The target is a PD-(D/E)XK endonuclease-like domain-containing protein from a Methanomicrobiales archaeon.

Target sequence: MQRVKQEFCELPFVITFNGKRVTGKIDRLCERGDGTWMVIDYKSEGVVPEEYALVAETYAVSMGIYVEAARQILPGKTVEGWLYFTETGEFWNAGT

Starting minibinder sequence: GRKFSKEEAEDALARFTEFMQEYGSSPGAGQLYIRFARLLRSLDVEQTFRTLEKAVREILGGDEAMMQKMLEFLRELLEEIEQ

Modelled complex:
């Protein structure tokens, strides 16, 4: 992962998503050196690597909301969703 | 000083997000959203807008047109909240 230019933690948002007002908080929003923004959601459970894809699938709807919120706050920027598994220190690209 | 109610804070963030959709491609505008979100949790209404106005002039002072748009937006938002 490239060095972070900016990062913001626990960022509250209120957006319209699928015609409804949705509120929430993004765990971490980071701008990389190449200008890509990362929405990072921390998973602190005892998840083993063989389960990463299933966990990503389980939280895909929530990640989609967080990425959309970041896109509305940062129009015109490239935004990626990532899980960070805190027990192993591994990042997983959850897509957009 | 008077703090934001939960509803006022949520409405203000929604309004700021809408402003960002229209004008947010300007450098520094996203940084101002983030500052607002942080300030409204810690300061009263008057102090939040006073502090944010100062930040707008500091961050957008090199873009007079965008700075004035943001200041106008903030004044309109404050008037709505104080009604």

All structures and outcomes here are computational predictions, and none was measured experimentally.

## Positions 10, 14 and 33

What happens if the binder takes E to I at position 10, A to E at position 14 and Y to E at position 33? The mutant ranks far worse, leaving the starting design as the current lead. In that design, E10 and A14 of helix 1 rest against target V14, while Y33 of helix 2 hydrogen-bonds to the backbone of target P12 and lies against target I73. The mutant has no reliable pose, perhaps because two new charges face nonpolar surface.

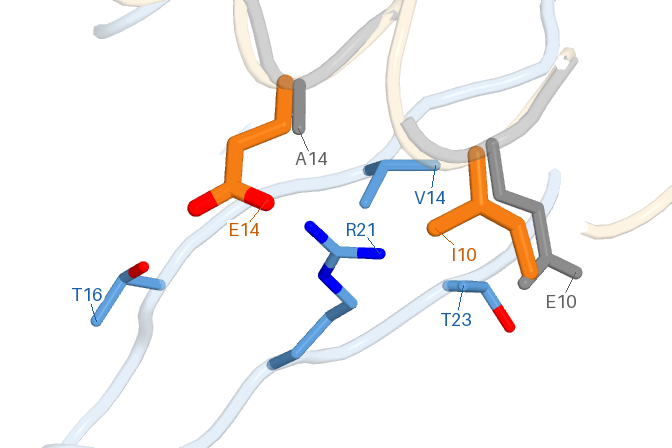
Binder substitutions E to I at position 10 and A to E at position 14 are overlaid on the earlier pose, with old side chains gray, new ones orange and target V14, T16, R21 and T23 blue. Here and below, any dashes link polar atoms that lie close in one sampled model; the text counts only contacts that most of the models share.

## Arginine at 20

How about M to R at position 20, in helix 1? This ranks far worse. The methionine only grazes target Q72, I73 and P75, yet with arginine the binder cannot be placed confidently. Such light contacts do not explain so large a drop.

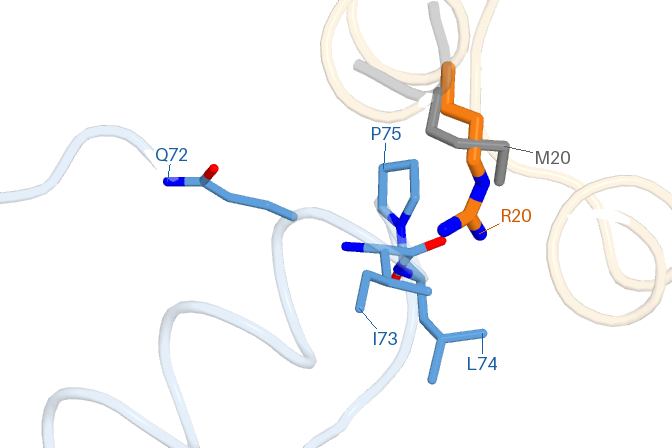
Binder M to R at position 20 is overlaid on the earlier pose near target Q72, I73 and P75.

## Two lysines and a proline

What follows from E to K at position 10, A to P at position 14 and R to K at position 41? The result ranks far worse. Binder E10 and A14 normally meet target V14, and binder R41 brushes target E10. No dependable pose remains. Proline may distort helix 1, though its effect is not isolated.

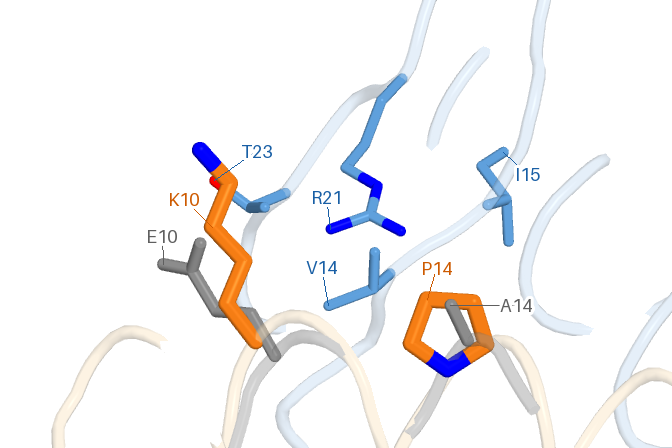
Binder E to K at position 10 and A to P at position 14 appear on the earlier pose beside target V14, I15, R21 and T23.

## Phenylalanine at 33

Does Y to F at position 33 make a difference? It ranks far worse, and its placement becomes uncertain. Phenylalanine keeps the ring that lies against target I73 but lacks the hydroxyl, which suggests that the hydrogen bond to the target's P12 backbone matters.

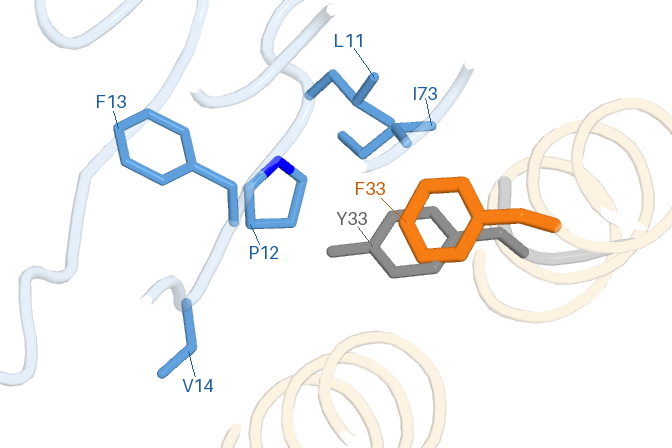
Binder Y to F at position 33 is shown with target P12, V14 and I73.

## Positions 20 and 34

Where do M to I at position 20 and I to R at position 34 leave the design? It ranks worse, without a convincing pose. Binder M20 has only glancing contacts, whereas I34 in helix 2 sits against target F8 and L11. A charge probably suits that hydrophobic patch poorly, although either substitution could contribute.

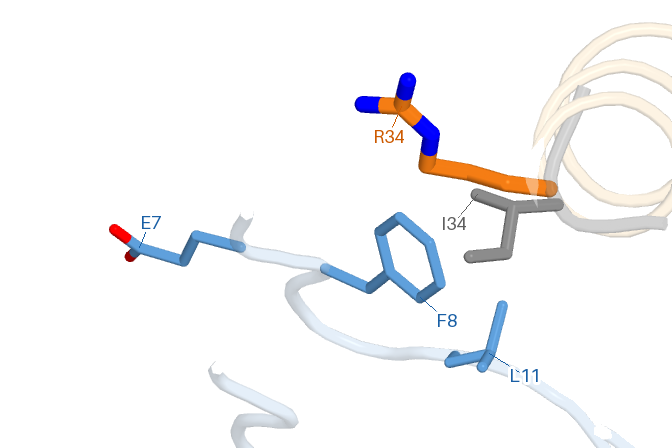
Binder I to R at position 34 is drawn beside target E7, F8 and L11.

## Positions 21, 33 and 41

What about Q to R at position 21, Y to A at position 33 and R to L at position 41? Together they rank far worse, and no reliable complex emerges. In the current lead, Q21 touches target Q72 and R41 skims target E10. Alanine offers neither the ring nor the hydroxyl of binder Y33, making it a likely contributor.

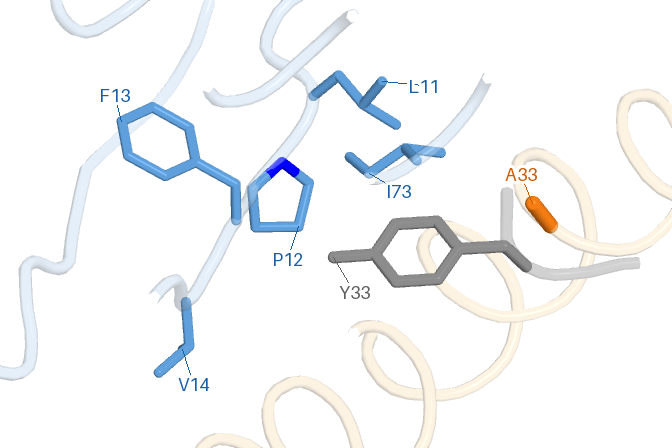
Target P12, V14 and I73 accompany binder Y to A at position 33.

## Positions 10, 17 and 33

How does the binder respond to E to G at position 10, T to V at position 17 and Y to I at position 33? This mutant ranks far worse and has no settled pose. Binder T17 and Y33 hydrogen-bond to the target backbone at V14 and P12, which valine and isoleucine side chains cannot do. Glycine also removes a side chain touching target V14. Any of these losses could matter.

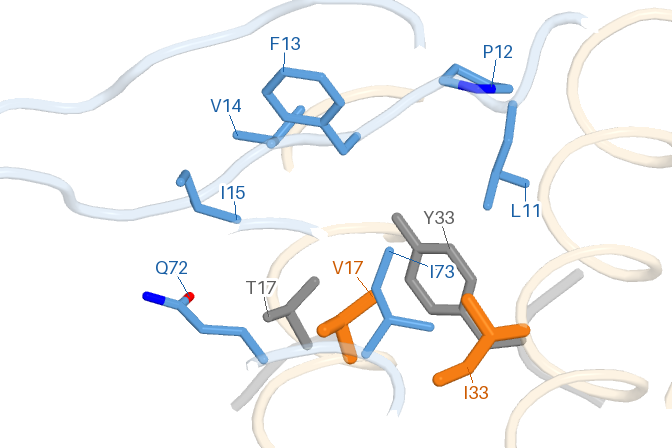
Binder Y to I at position 33 and T to V at position 17 are laid onto the earlier pose near target P12, V14, I15 and I73.

## Positions 17, 41 and 72

What would you expect from T to L at position 17, R to E at position 41 and E to D at position 72? The mutant ranks better and becomes the current lead, carrying all three forward. Binder L17 trades threonine's hydrogen bond to the target's V14 backbone for packing against target I15 and Q72. Where R41 only brushed target E10, E41 meets target P12 and forms a salt bridge with target K25. Position 72, in binder helix 4, has no steady contact before or after.

Elsewhere, binder Y33 shifts its backbone hydrogen bond from target P12 to V14, binder I34 gains target I73, and binder Q21 loses its packing against target Q72. Added hydrophobic contact and complementary charge are plausible reasons for the gain, but this mutant cannot separate them.

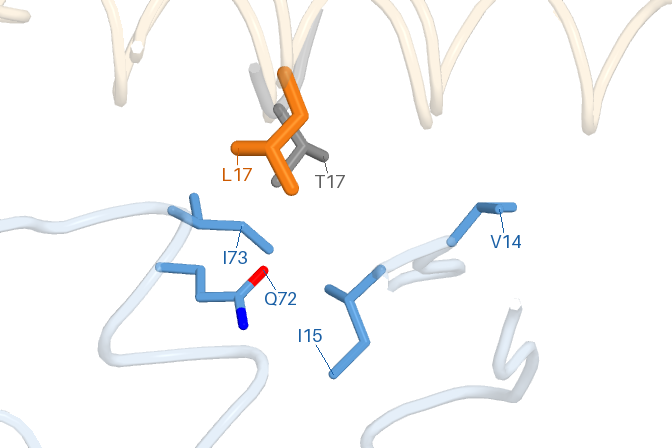
Binder T to L at position 17 is shown among target V14, I15, Q72 and I73.

## Methionine at 25

What does S to M at position 25, in a binder loop, do? It ranks worse than the current lead. Serine sits against target P75, while methionine makes only faint contact there. A small side chain may fit this loop more comfortably.

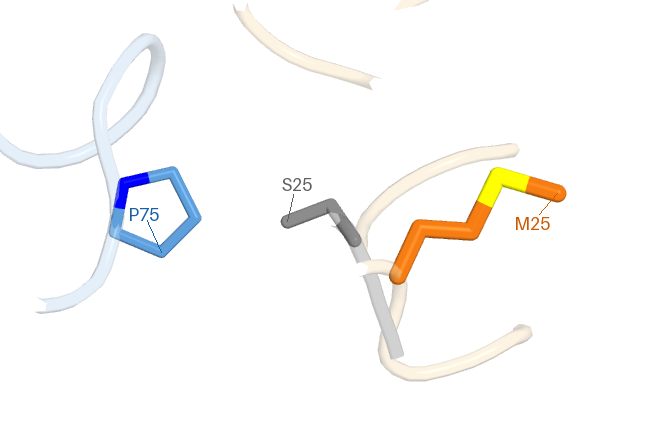
Binder S to M at position 25 appears beside target P75.

## Arginine at 41

And E to R at position 41, restoring the starting residue? The reversion ranks far worse, with no trustworthy pose. Arginine replaces the binder's salt-bridge partner for target K25 with a like charge. This single substitution shows that E41 matters in the current lead, probably through that pairing, although the starting design could be placed with arginine there.

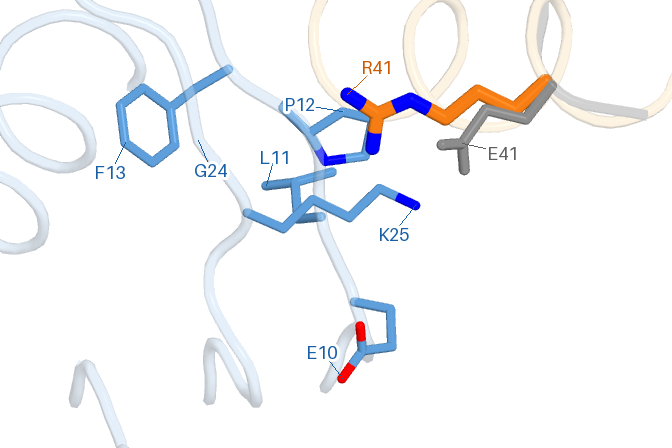
Binder E to R at position 41 is overlaid on the earlier pose near target E10, P12 and K25.

## Glycine at 33

How does Y to G at position 33 fare? It ranks far worse and cannot be positioned reliably. The current lead's tyrosine bonds to the target's V14 backbone and leans on target I73. Glycine has no side chain for either job and may also loosen helix 2.

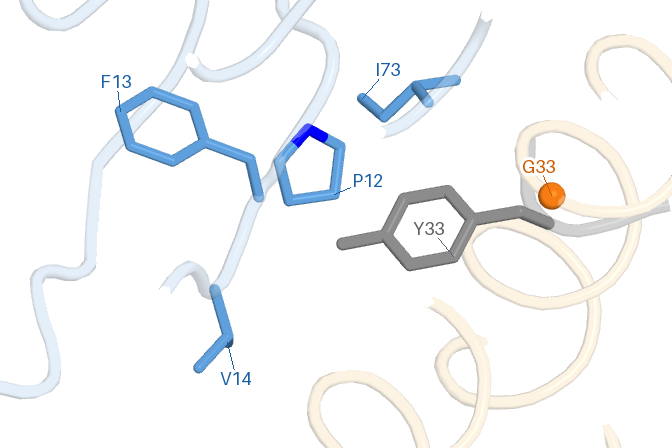
Binder Y to G at position 33 is drawn with target P12, F13, V14 and I73.

## Positions 17, 31 and 38

What comes of L to E at position 17, Q to F at position 31 and R to K at position 38? The combination ranks far worse, its pose unresolved. Beforehand, binder L17 contacts target I15 and Q72, binder Q31 grazes target Q6, F8 and W37, and binder R38 lies against target F8. A charge beside target I15 may be costly, but the other substitutions could share the blame.

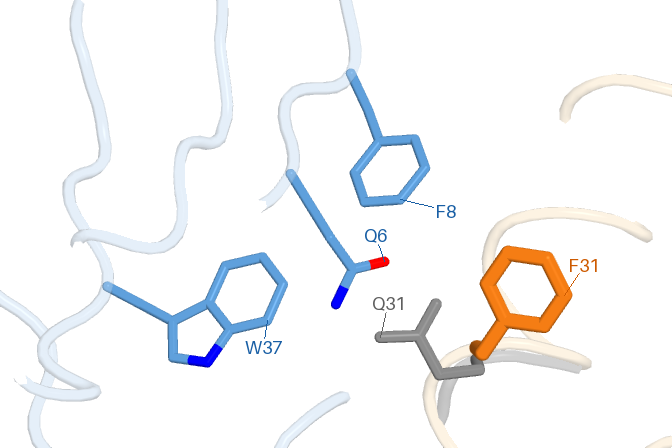
Binder Q to F at position 31 is laid onto the earlier pose by target Q6, F8 and W37.

## Histidine at 38

Where does R to H at position 38, in helix 2, land? It ranks better, so H38 joins the current lead. Histidine keeps arginine's contact with target F8 and adds a hydrogen bond to the target's C9 backbone, while binder M20 settles against target I73. The compact ring seems suited to packing and hydrogen bonding at once along this strand.

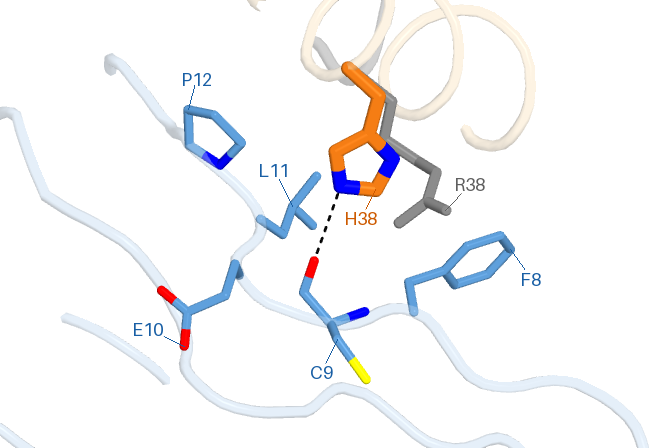
Binder R to H at position 38 is shown with target F8, C9 and L11.

## Positions 21 and 37

What if Q to H at position 21 accompanies A to W at position 37? The pair ranks far worse and yields no clear pose. Binder Q21 only skims target Q72, but binder A37 sits directly against target P12. There may be too little room for tryptophan, though it is not tested alone.

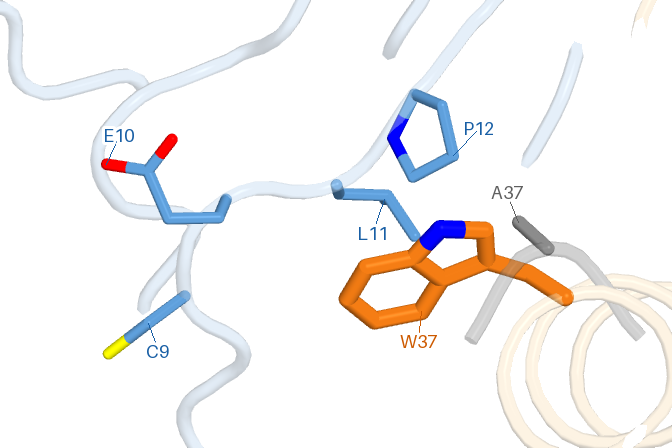
Binder A to W at position 37 appears near target C9, E10, L11 and P12.

## Positions 11 and 34

How do D to E at position 11 and I to K at position 34 compare with the current lead? They rank far worse, leaving the placement in doubt. Binder D11 forms a salt bridge with target R21, and glutamate keeps the charge but changes the reach. Binder I34 contacts target F8, L11 and I73, so lysine in that nonpolar cluster looks the likelier cause.

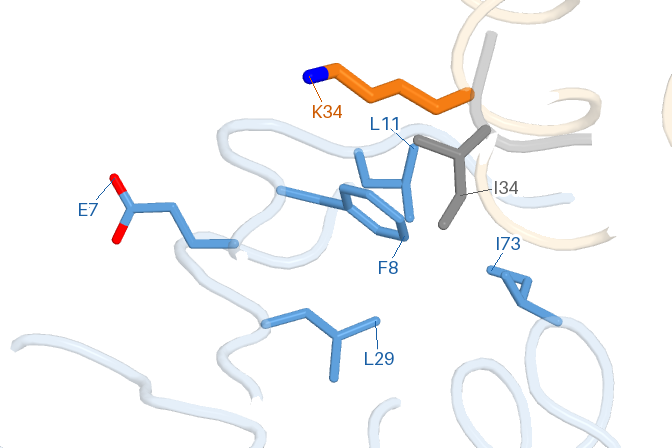
Target F8, L11 and I73 are drawn with binder I to K at position 34.

## Positions 13 and 33

What is the effect of L to R at position 13 with Y to P at position 33? This mutant ranks far worse and lacks a credible pose. Arginine puts a charge where leucine touches target V14. Proline gives up tyrosine's bond to the target's V14 backbone and its contact with target I73, and may bend helix 2. Either could account for the drop.

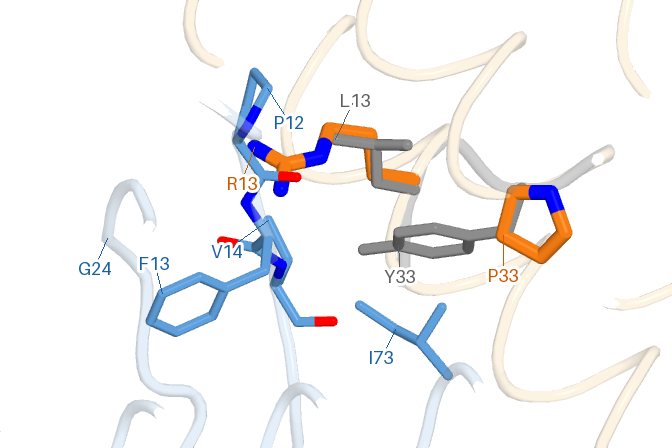
Binder Y to P at position 33 and L to R at position 13 are overlaid on the earlier pose near target P12, V14 and I73.

## Positions 20 and 30

What happens when M to R at position 20 comes with G to S at position 30? The mutant ranks better, and both substitutions enter the current lead. Binder R20 rests against target P75, whereas methionine met target I73. In helix 2, S30 hydrogen-bonds to the backbone of target I73, a residue that glycine scarcely reached. Binder L13 also gains target P12, binder Q21 bonds to the target's Q72 backbone, and binder Y33 moves its bond from target V14 back to P12.

Recall that R20 alone ranks far worse in the starting design. Serine or the substitutions adopted since may help accommodate it, but neither new residue can be credited alone.

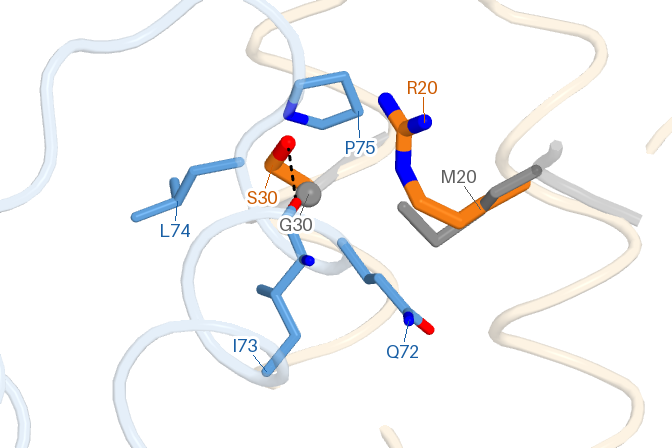
Binder M to R at position 20 and G to S at position 30 are shown with target Q72, I73, L74 and P75.

## Lysine at 43

Does L to K at position 43, in a binder loop, change anything? It ranks far worse, so L43 stays. Neither side chain steadily touches the target, and binder L13 even gains a contact with target F13. The contacts do not explain this result, though leucine might support the binder's own fold.

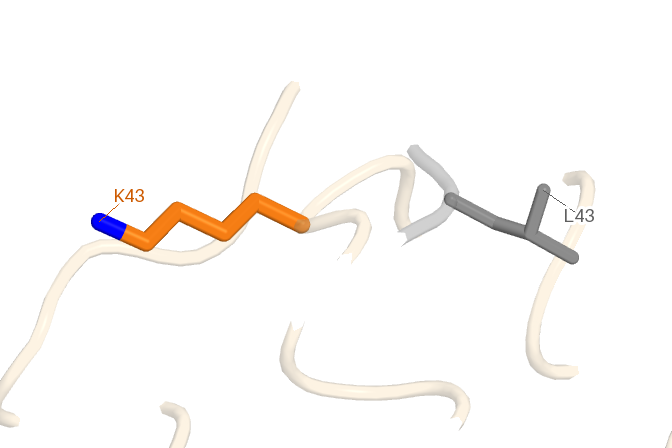
Binder L to K at position 43 is shown with the old binder laid onto the new pose and no target residue near enough to draw.

## What the target wants

The best design ranks far better than the start and has a confidently predicted interface. Its new residues are L17, R20, S30, H38, E41 and D72.

Final sequence: GRKFSKEEAEDALARFLEFRQEYGSSPGASQLYIRFAHLLESLDVEQTFRTLEKAVREILGGDEAMMQKMLDFLRELLEEIEQ

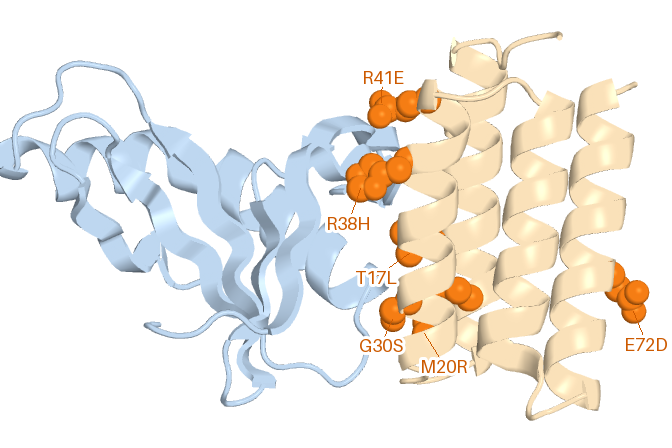
The whole final complex shows the target in pale blue and the binder in pale orange, with side chains that differ from the start as orange spheres.

The predictions favor two helices presenting a largely nonpolar center to the target. On helix 1, binder L13 and A14 cover target V14, with binder E10 alongside, and binder L17 reaches target I15, Q72 and I73. On helix 2, binder I34 meets target F8, L11 and I73, while the small binder A37 fits against target P12.

They also favor side chains that hydrogen-bond to the target's backbone. Binder Y33, bonding to target P12, has the strongest case, since even phenylalanine ranks far worse. Binder H38, Q21 and S30 bond to target C9, Q72 and I73, respectively. Acidic binder residues D11 and E41 pair with target R21 and K25, and binder R20 meets target P75, though its value appears to depend on the surrounding sequence.

For predicted binding, avoid replacing binder Y33, reversing the charge of E41, or putting methionine at 25 or lysine at 43. Combined substitutions also argue, less directly, against charges at binder positions 13, 14, 17 and 34, bulk at 37 and proline in either helix.